# A minibinder against an archaeal putative transposase

The target was a putative transposase from Archaea.

Target sequence: MEYKSTRHAKYLCNYHFVWIPKYHRDVLIGDVAEYTKEVLKSIAEELGCEIIALEVMPDHIHLFVNCPPRYSPSYLANYFKGKSARLVLKKFPELRKHTEGKTLYQKLPCINSW

Starting binder sequence: MRAEVIEIEDDDGELLVIIRVRNLPGGLRDRLRRELREMLERQLRRHYRSKRELARRIVEDFREIVREIDRAAR

In silico complex, binder last:
Amino acid sequence: MEYKSTRHAKYLCNYHFVWIPKYHRDVLIGDVAEYTKEVLKSIAEELGCEIIALEVMPDHIHLFVNCPPRYSPSYLANYFKGKSARLVLKKFPELRKHTEGKTLYQKLPCINSW
Amino acid sequence: MRAEVIEIEDDDGELLVIIRVRNLPGGLRDRLRRELREMLERQLRRHYRSKRELARRIVEDFREIVREIDRAAR
Repeated sequence: MEYKSTRHAKYLCNYHFVWIPKYHRDVLIGDVAEYTKEVLKSIAEELGCEIIALEVMPDHIHLFVNCPPRYSPSYLANYFKGKSARLVLKKFPELRKHTEGKTLYQKLPCINSW
Repeated sequence: MRAEVIEIEDDDGELLVIIRVRNLPGGLRDRLRRELREMLERQLRRHYRSKRELARRIVEDFREIVREIDRAAR
């Protein structure tokens, strides 16, 4: 403890994020899917979040996480999506042909202003 | 237990669905995890006309899961 006493239910938030890659049905398969899972788990650890459920489907991602209440939902969504996209494209540069540019997922301009 | 839907639709056709669950009783965490996993398996088996329809279905299924869990907790 009692380093964990501060994680009472009212201090932790559960989020279910679902996002759909703009350009790539079925791009999240094989090694790409496995690396995406690995990256998302690493990001959750970095933020102090606990992954309750994570599924990387060929055409979308489901992430259910328990997070500290200090993070807004838009901050979390942008951080998970943005960082995972950068790392996945770094590891699999061939995917850039399918993004018409710079990111695996579409940017979230409507969320970034949160 | 309360579930709030935060749905954000991108004009370029990317969809982000965010659902926040507050006051989740500790004893119901494993049930919620199981119900979510079952919902995801159903979504894998379905064909949708658009990303918006998929998002709407996910929200509806999640709301049903929350209602069932709430009812069972009474």

All structures and changes in binding described here were computed, and none was measured.

## The second strand and first helix

A binder with leucine 15 to valine and leucine 44 to isoleucine was predicted to be a stronger hit than the starting design. On the binder's second strand, Val15 preserved both backbone hydrogen bonding and packing with target Ile20. On its first helix, Leu44 had rested against target Met57, whereas Ile44 only grazed target Val18 and Ile20. Binder Glu14 also gained contact with target Lys22. Valine favors strand conformations, which may have helped, but neither substitution was tested alone. Both were kept in the new running best.

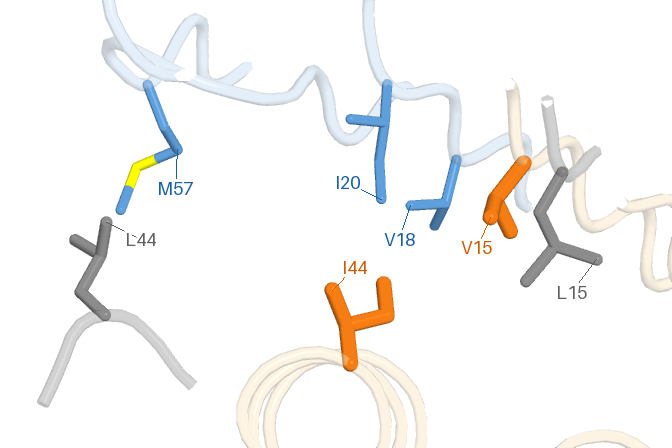
Leucine 15 to valine and leucine 44 to isoleucine near target Val18, Ile20 and Met57, with old side chains gray, new ones orange and target residues blue. In every panel, a dashed line is a polar contact in that particular model; some don't hold up in repeat predictions, and the text doesn't count them.

For the mutant combining valine 15 to tyrosine with glutamate 41 to tyrosine, binding was expected to be weaker than that of the running best. Binder Val15 had paired with target Ile20, and Glu41, on the first helix, had hydrogen-bonded to target His60 and His62. The mutant could not be placed reliably on the target. Crowding at the strand or loss of the histidine contacts could have been responsible.

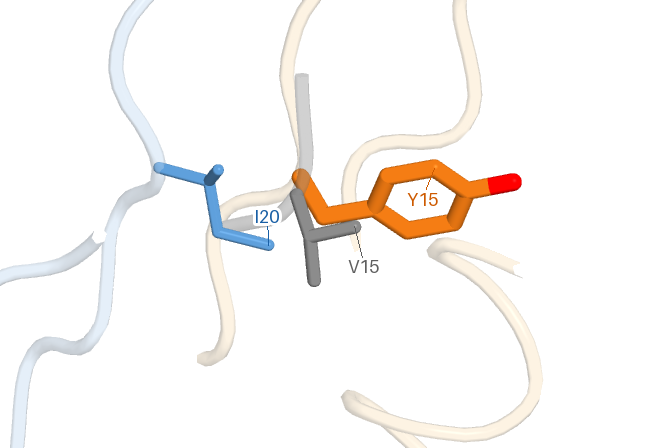
Valine 15 to tyrosine beside target Ile20.

The mutant carrying arginine 20 to valine, leucine 36 to phenylalanine and leucine 40 to asparagine registered a drop in predicted affinity. On the binder's second strand, Val20 still lay against target Tyr15. On the first helix, Phe36 packed against target His16 and Phe64, where leucine had only brushed His16. Binder Asn40 traded contact with target His16 for Glu55, Met57 and His62, hydrogen-bonding to the last. These added contacts did not explain the decline, although burying a polar amide may have been costly.

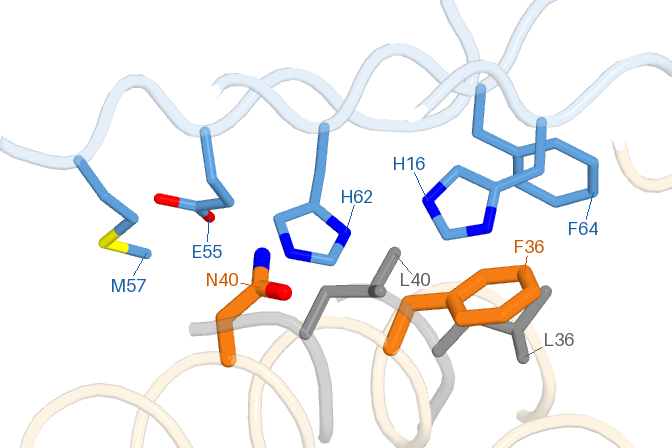
Leucine 40 to asparagine and leucine 36 to phenylalanine near target His16, Glu55, Met57, His62 and Phe64, with the old binder laid onto the new pose.

## The helices and the hairpin turn

For lysine 51 to methionine, the model expected binding to fall. Lys51, on the binder's second helix, had no persistent target contact in the running best, so the contacts offered no explanation. Nevertheless, removing its charge left the complex without a dependable pose.

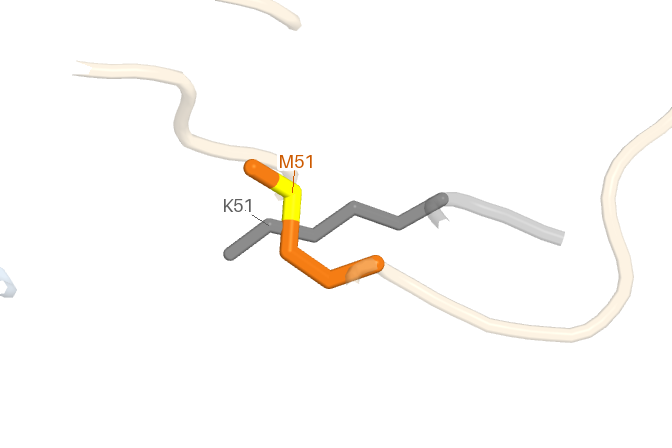
Lysine 51 to methionine, with no target residue close enough to be drawn.

With aspartate 12 to glycine and glutamate 14 to histidine, predicted binding weakened. Binder Asp12, in the turn between the first two strands, had lightly touched target Lys22 and Tyr23. Binder Glu14 had formed a salt bridge with target Lys81 and packed against target Lys22 and Tyr105. The mutant's placement was uncertain. Removing two acidic groups near target lysines plausibly cost electrostatic attraction, and glycine may also have loosened the turn.

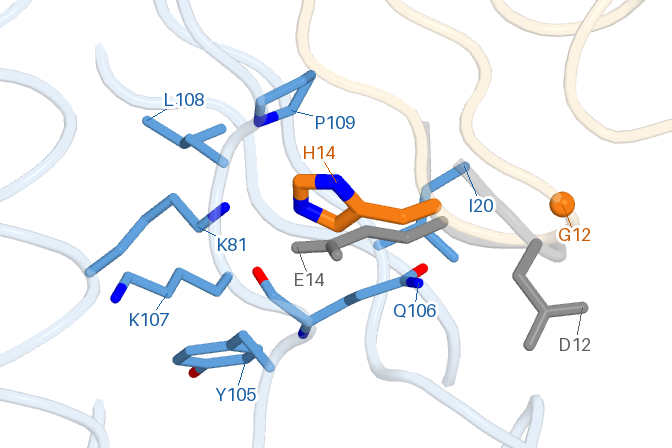
Glutamate 14 to histidine and aspartate 12 to glycine near target Ile20, Lys81 and Tyr105 through Pro109.

The predicted affinity of the mutant with arginine 33 to alanine and leucine 40 to valine came out about even with the running best. On the binder's first helix, Ala33 retained arginine's contact with target Phe64 but lost target Ala53. Val40 lay against target Val18 and His62 instead of His16, which binder Leu36 now contacted, and binder Ile44 reached target His60. The two substitutions might have been individually harmless or might have offset each other. Neither was carried forward.

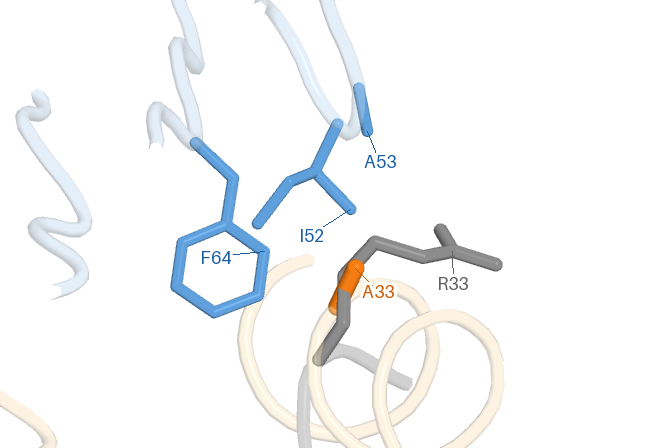
Arginine 33 to alanine near target Ile52, Ala53 and Phe64.

## The hairpin along the target's sheet

A binder with leucine 16 to alanine was predicted to be a much weaker hit than the running best, and no trustworthy pose emerged. Leu16, on the binder's second strand, had made only glancing contacts with target Val18, Trp19, Ala77 and Lys81. Because this substitution stood alone, it suggested that leucine's bulk mattered more than those light contacts implied, perhaps by shielding the paired backbones from water.

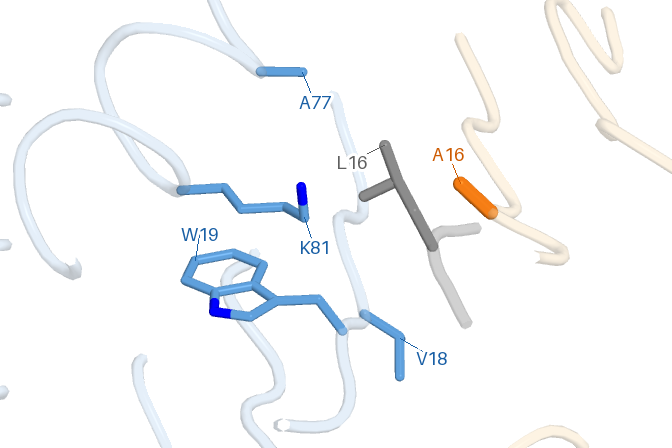
Leucine 16 to alanine near target Val18, Trp19, Ala77 and Lys81, with the mutant laid onto the earlier design's pose.

For the mutant with valine 15 to tyrosine, leucine 24 to tryptophan and arginine 33 to lysine, binding was expected to be far weaker. Binder Val15 had paired with target Ile20, loop residue Leu24 had skimmed target Asn14, and Arg33 had lain against target Ala53 and Phe64. The new complex could not be modelled with confidence. Both mutants containing Tyr15 had now fared poorly, consistent with limited room there, though each carried other substitutions.

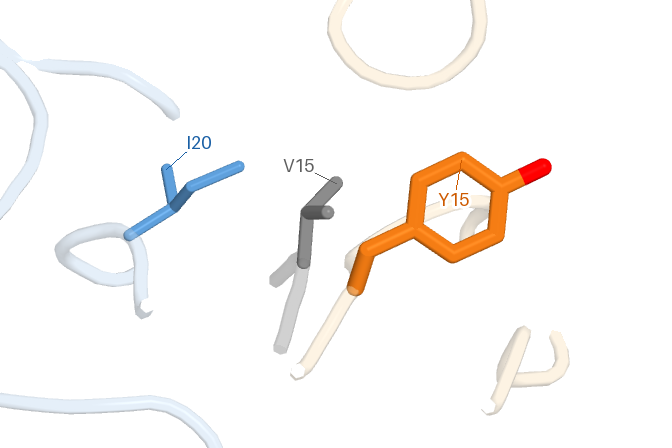
Valine 15 to tyrosine next to target Ile20.

Aspartate 12 to phenylalanine together with valine 17 to phenylalanine registered a steep drop in predicted affinity, with no clear binding orientation. Binder Asp12 had been at the fringe of target Lys22 and Tyr23, while binder Val17 had hydrogen-bonded through its backbone to target Val18. Phenylalanine can make the same backbone bonds, so any harm at position 17 more likely came from the size of the ring. The lost charge at position 12 was another candidate.

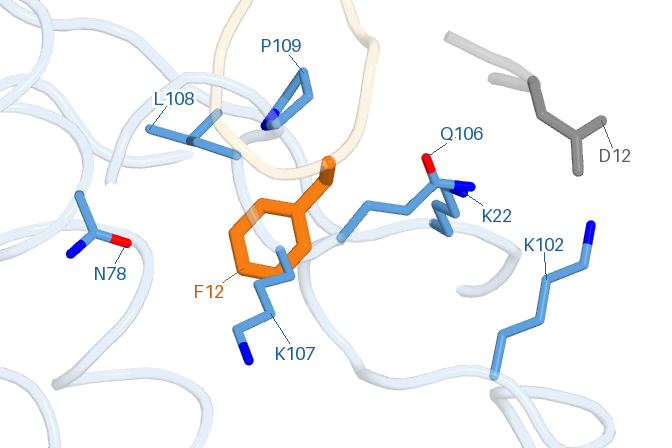
Aspartate 12 to phenylalanine near target Lys22, Asn78, Lys102 and Gln106 through Pro109, with the mutant laid onto the earlier design's pose.

For isoleucine 18 to valine, isoleucine 19 to phenylalanine and leucine 24 to glycine, the model expected binding to fall. On the binder's second strand, Ile18 had packed against target Phe17 and Pro73, and Ile19 had paired with the backbone of target His16. Binder Leu24 had just reached target Asn14. The mutant's pose was unresolved, leaving reduced packing, aromatic crowding and a more flexible loop as possible causes.

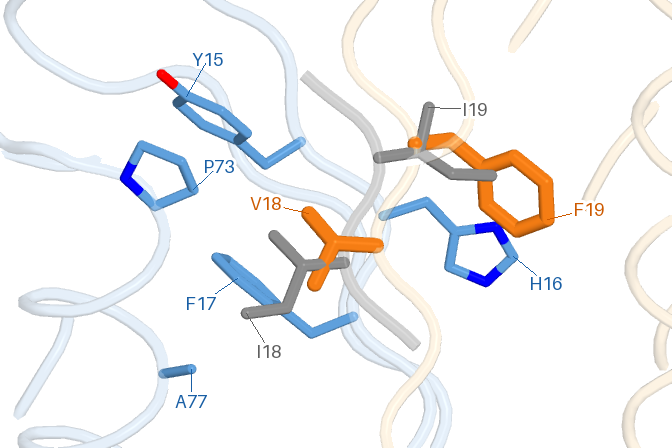
Isoleucine 18 to valine and isoleucine 19 to phenylalanine near target Tyr15, His16, Phe17, Pro73 and Ala77.

With aspartate 11 to arginine, predicted binding improved greatly. At the end of the binder's first strand, Asp11 had made only marginal contact with target Lys22 and Gln106. Arg11 packed against target Gln106 and Pro109, and binder Leu54 gained contact with target His60. No new salt bridge appeared, so the benefit probably came from the longer side chain reaching the target's loop, perhaps aided by less repulsion within the binder's acidic turn. This mutant became the running best.

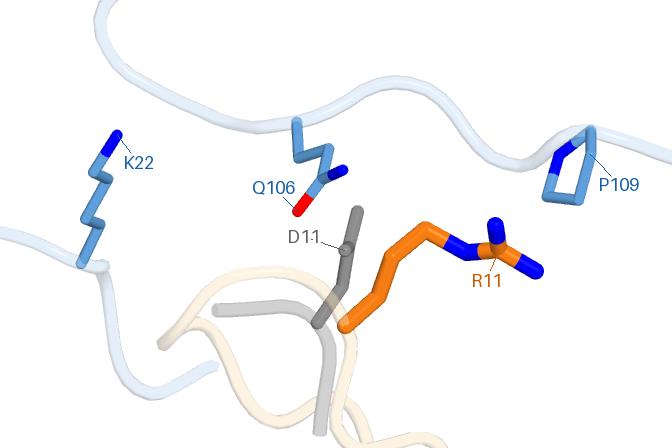
Aspartate 11 to arginine near target Lys22, Gln106 and Pro109.

The predicted affinity of the mutant with leucine 16 to valine, arginine 20 to leucine and alanine 55 to phenylalanine came out far behind the running best, and its placement was unreliable. Binder Leu16 had by now been packing against target Trp19 and Leu108, and binder Arg20 against target Tyr15. Ala55, on the binder's second helix, had lain just within reach of target Ile20. Shortening position 16 echoed the earlier result with alanine, but the other substitutions could also have contributed.

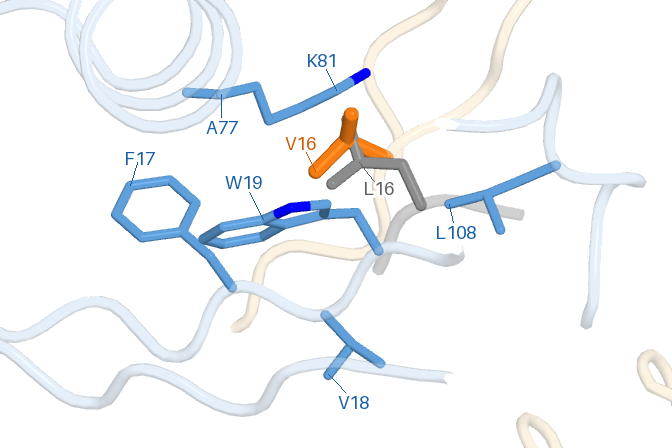
Leucine 16 to valine among target Phe17, Val18, Trp19, Ala77, Lys81 and Leu108.

## The helices across the face of the sheet

A binder with glycine 26 to glutamate, aspartate 30 to glutamate and leucine 40 to isoleucine was predicted to be a stronger hit than the running best. All three positions lay on the binder's first helix. Position 26 still only grazed target Ala9, and position 30 still had no lasting target contact. Ile40 kept leucine's contacts with target Glu55 and His62 and added Met57. Closer packing may have helped, as may glutamate's greater helix propensity compared with glycine and aspartate. All three substitutions entered the running best.

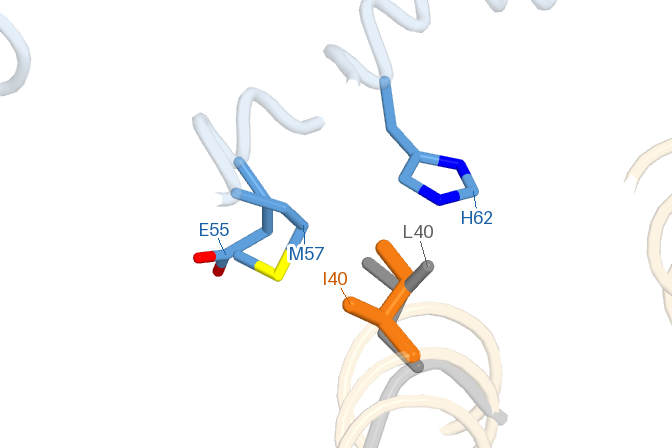
Leucine 40 to isoleucine against target Glu55, Met57 and His62.

For the mutant with arginine 29 to leucine, isoleucine 44 to leucine and lysine 51 to methionine, binding was expected to be far weaker, and no convincing pose was found. Binder Arg29 had formed a salt bridge with target Glu50 while packing against target Ala9 and Ile52. Binder Ile44 had contacted target Met57. In this running best, binder Lys51 packed against target Ile20 and hydrogen-bonded to the backbone of target Pro21 and Lys22. Neither leucine nor methionine could supply the polar interactions of the two basic side chains, a likely source of the loss.

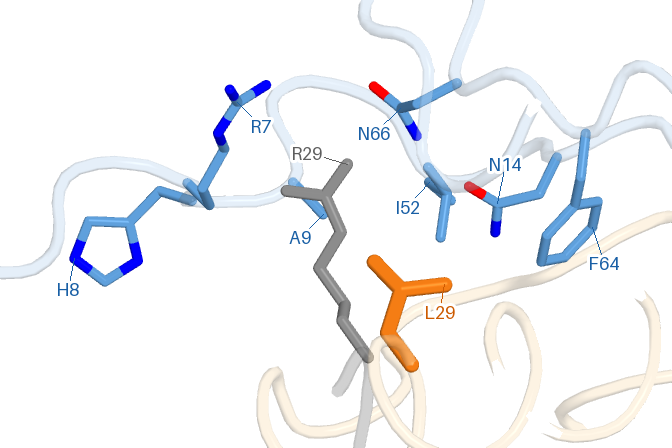
Arginine 29 to leucine near target Ala9, Asn14, Ile52, Phe64 and Asn66, with the mutant laid onto the earlier design's pose.

The mutant with valine 17 to isoleucine, arginine 29 to leucine and alanine 55 to glycine registered a decline in predicted affinity. Binder Ile17 added packing to its backbone pairing with target Val18, while binder Gly55 lost a faint contact with target Ile20. Binder Leu29 lay against target Asn14, Ile52 and Phe64 but gave up the salt bridge to Glu50. The binder shifted, and its Val21 lost a hydrogen bond to target Asn14 and packing against target Phe64. Binder Glu30 gained a salt bridge with target Lys4, but binder Arg33 came close to that same positive charge. The new contacts apparently did not repay the loss of the original seating.

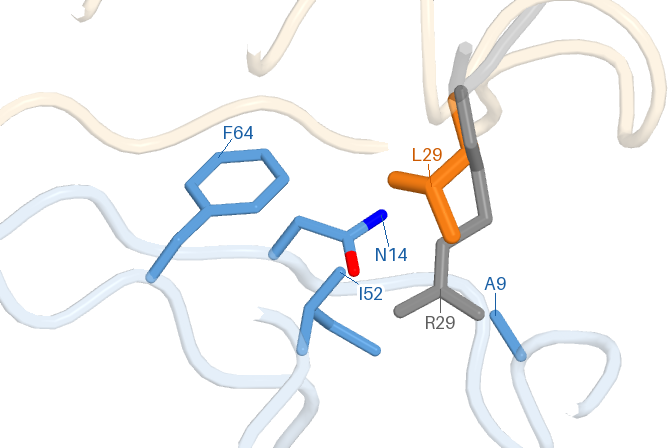
Arginine 29 to leucine near target Ala9, Asn14, Ile52 and Phe64, with the old binder laid onto the new pose.

For valine 17 to isoleucine, arginine 29 to leucine and lysine 51 to methionine, the model expected binding to fall sharply. Binder Ile17 again packed against target Val18, and binder Leu29 touched target Ile52 and Phe64 without the salt bridge. Binder Met51 kept none of lysine's contacts. The pose moved, breaking the salt bridge from binder Asp12 to target Lys22 and the hydrogen bonds from binder Glu14 and Val21 to target Gln106 and Asn14, respectively. The larger loss than in the preceding mutant was consistent with Lys51 helping to anchor the binder.

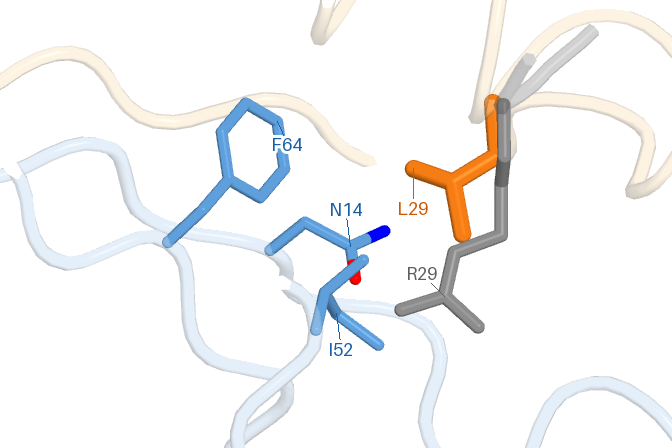
Arginine 29 to leucine near target Asn14, Ile52 and Phe64, with the old binder laid onto the new pose.

With valine 17 to isoleucine and glutamate 41 to arginine, predicted binding weakened. Binder Ile17 once more added packing against target Val18, and binder Gln43 gained a hydrogen bond to target His62. Neither glutamate nor arginine at binder position 41 held a stable target contact here, so the contacts left the loss unexplained. Every mutant containing Ile17 had fallen behind, although it was never tested alone.

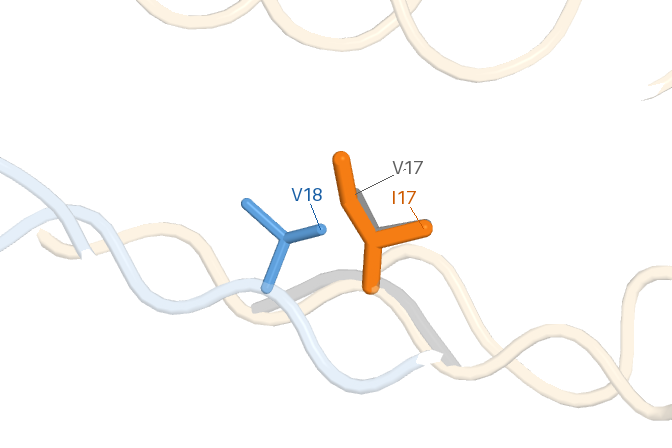
Valine 17 to isoleucine beside target Val18.

The predicted affinity of the arginine 33 to alanine mutant came out far behind the running best. Binder Arg33 had hydrogen-bonded to the backbone of target Ile52, whereas alanine could only rest against that residue. The same substitution had been tolerated alongside Val40, in a design where Arg33 lacked this bond. Its cost therefore seemed to depend on whether the bond was present, though Val40 might also have compensated earlier.

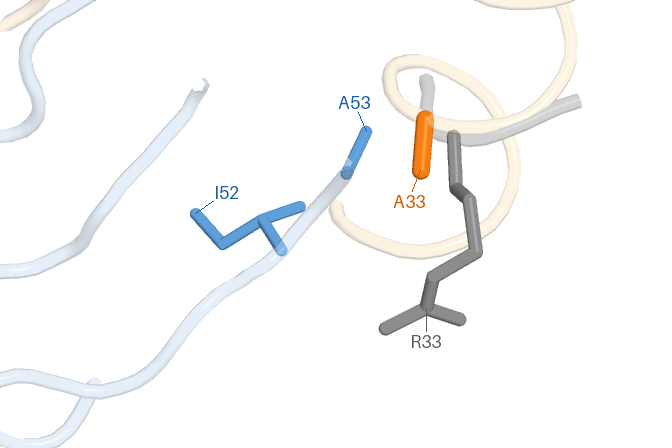
Arginine 33 to alanine near target Ile52 and Ala53.

A binder with isoleucine 40 to leucine was predicted to be a much weaker hit than the running best. Both side chains contacted target Glu55, Met57 and His62, but with leucine, binder Leu36 lost its packing against target His16. This reversion isolated position 40 and supported a role for isoleucine in the earlier gain. Since the two residues are isomers, the difference probably lay in shape, with isoleucine's branch near the backbone seating the helix more favorably.

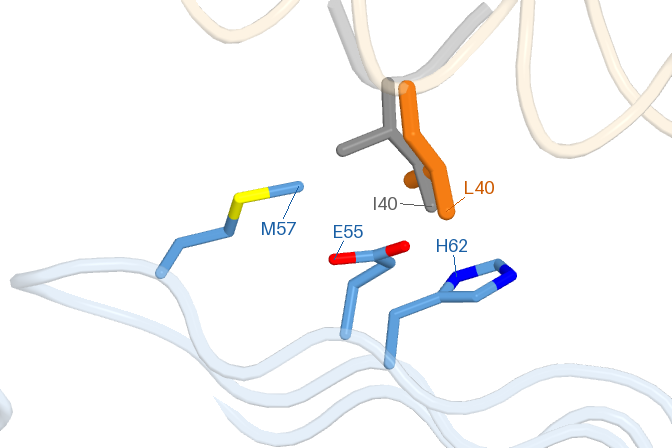
Isoleucine 40 to leucine against target Glu55, Met57 and His62.

## The interface as a whole

The overall best design carried aspartate 11 to arginine, leucine 15 to valine, glycine 26 to glutamate, aspartate 30 to glutamate, leucine 40 to isoleucine and leucine 44 to isoleucine. Its interface was modelled with confidence, and its predicted binding was far better than that of the starting design.

Final binder sequence: MRAEVIEIEDRDGEVLVIIRVRNLPEGLRERLRRELREMIERQIRRHYRSKRELARRIVEDFREIVREIDRAAR

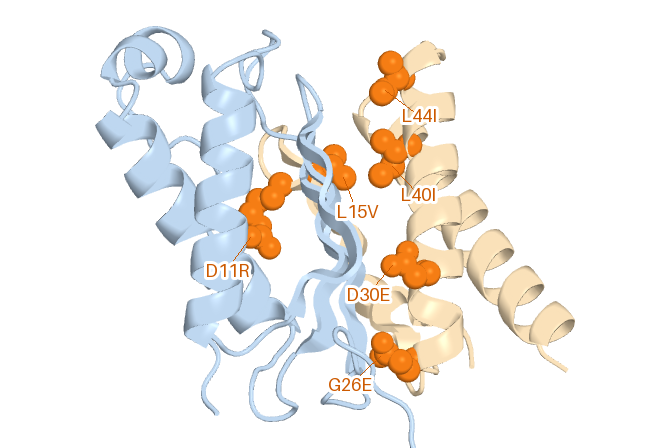
The whole final complex, with the target pale blue, the binder pale orange and side chains that differ from the start as orange spheres.

The predictions favored a binder that extended the target's sheet, with binder Val15, Val17, Ile19 and Val21 pairing with target Ile20, Val18, His16 and Asn14, respectively. Compact, branched side chains suited these positions, and every mutant with an aromatic ring at 15, 17 or 19 fared worse, though always alongside other substitutions. On the strand's opposite face, binder position 16 favored the bulk of leucine, and Ile18 covered target Phe17 and Pro73.

Across the sheet, the predictions favored hydrophobic helix residues, with binder Leu32, Leu36 and Phe62 against target Phe64, and Ile44 against target Met57. Binder position 40 clearly preferred isoleucine to leucine.

Around this core, they favored long, charged side chains: binder Arg11 against the target loop at Pro109, Arg29 and Arg37 opposite target Glu50 and Glu55, and Arg33 and Lys51 bonded to the target backbone. Acidic binder residues at 12 and 14 complemented target Lys22 and Lys81. The changes to avoid, by these predictions, were shortening binder Leu16, crowding the paired strand, and exchanging polar anchors for hydrophobic side chains, even where the exchange created new contacts.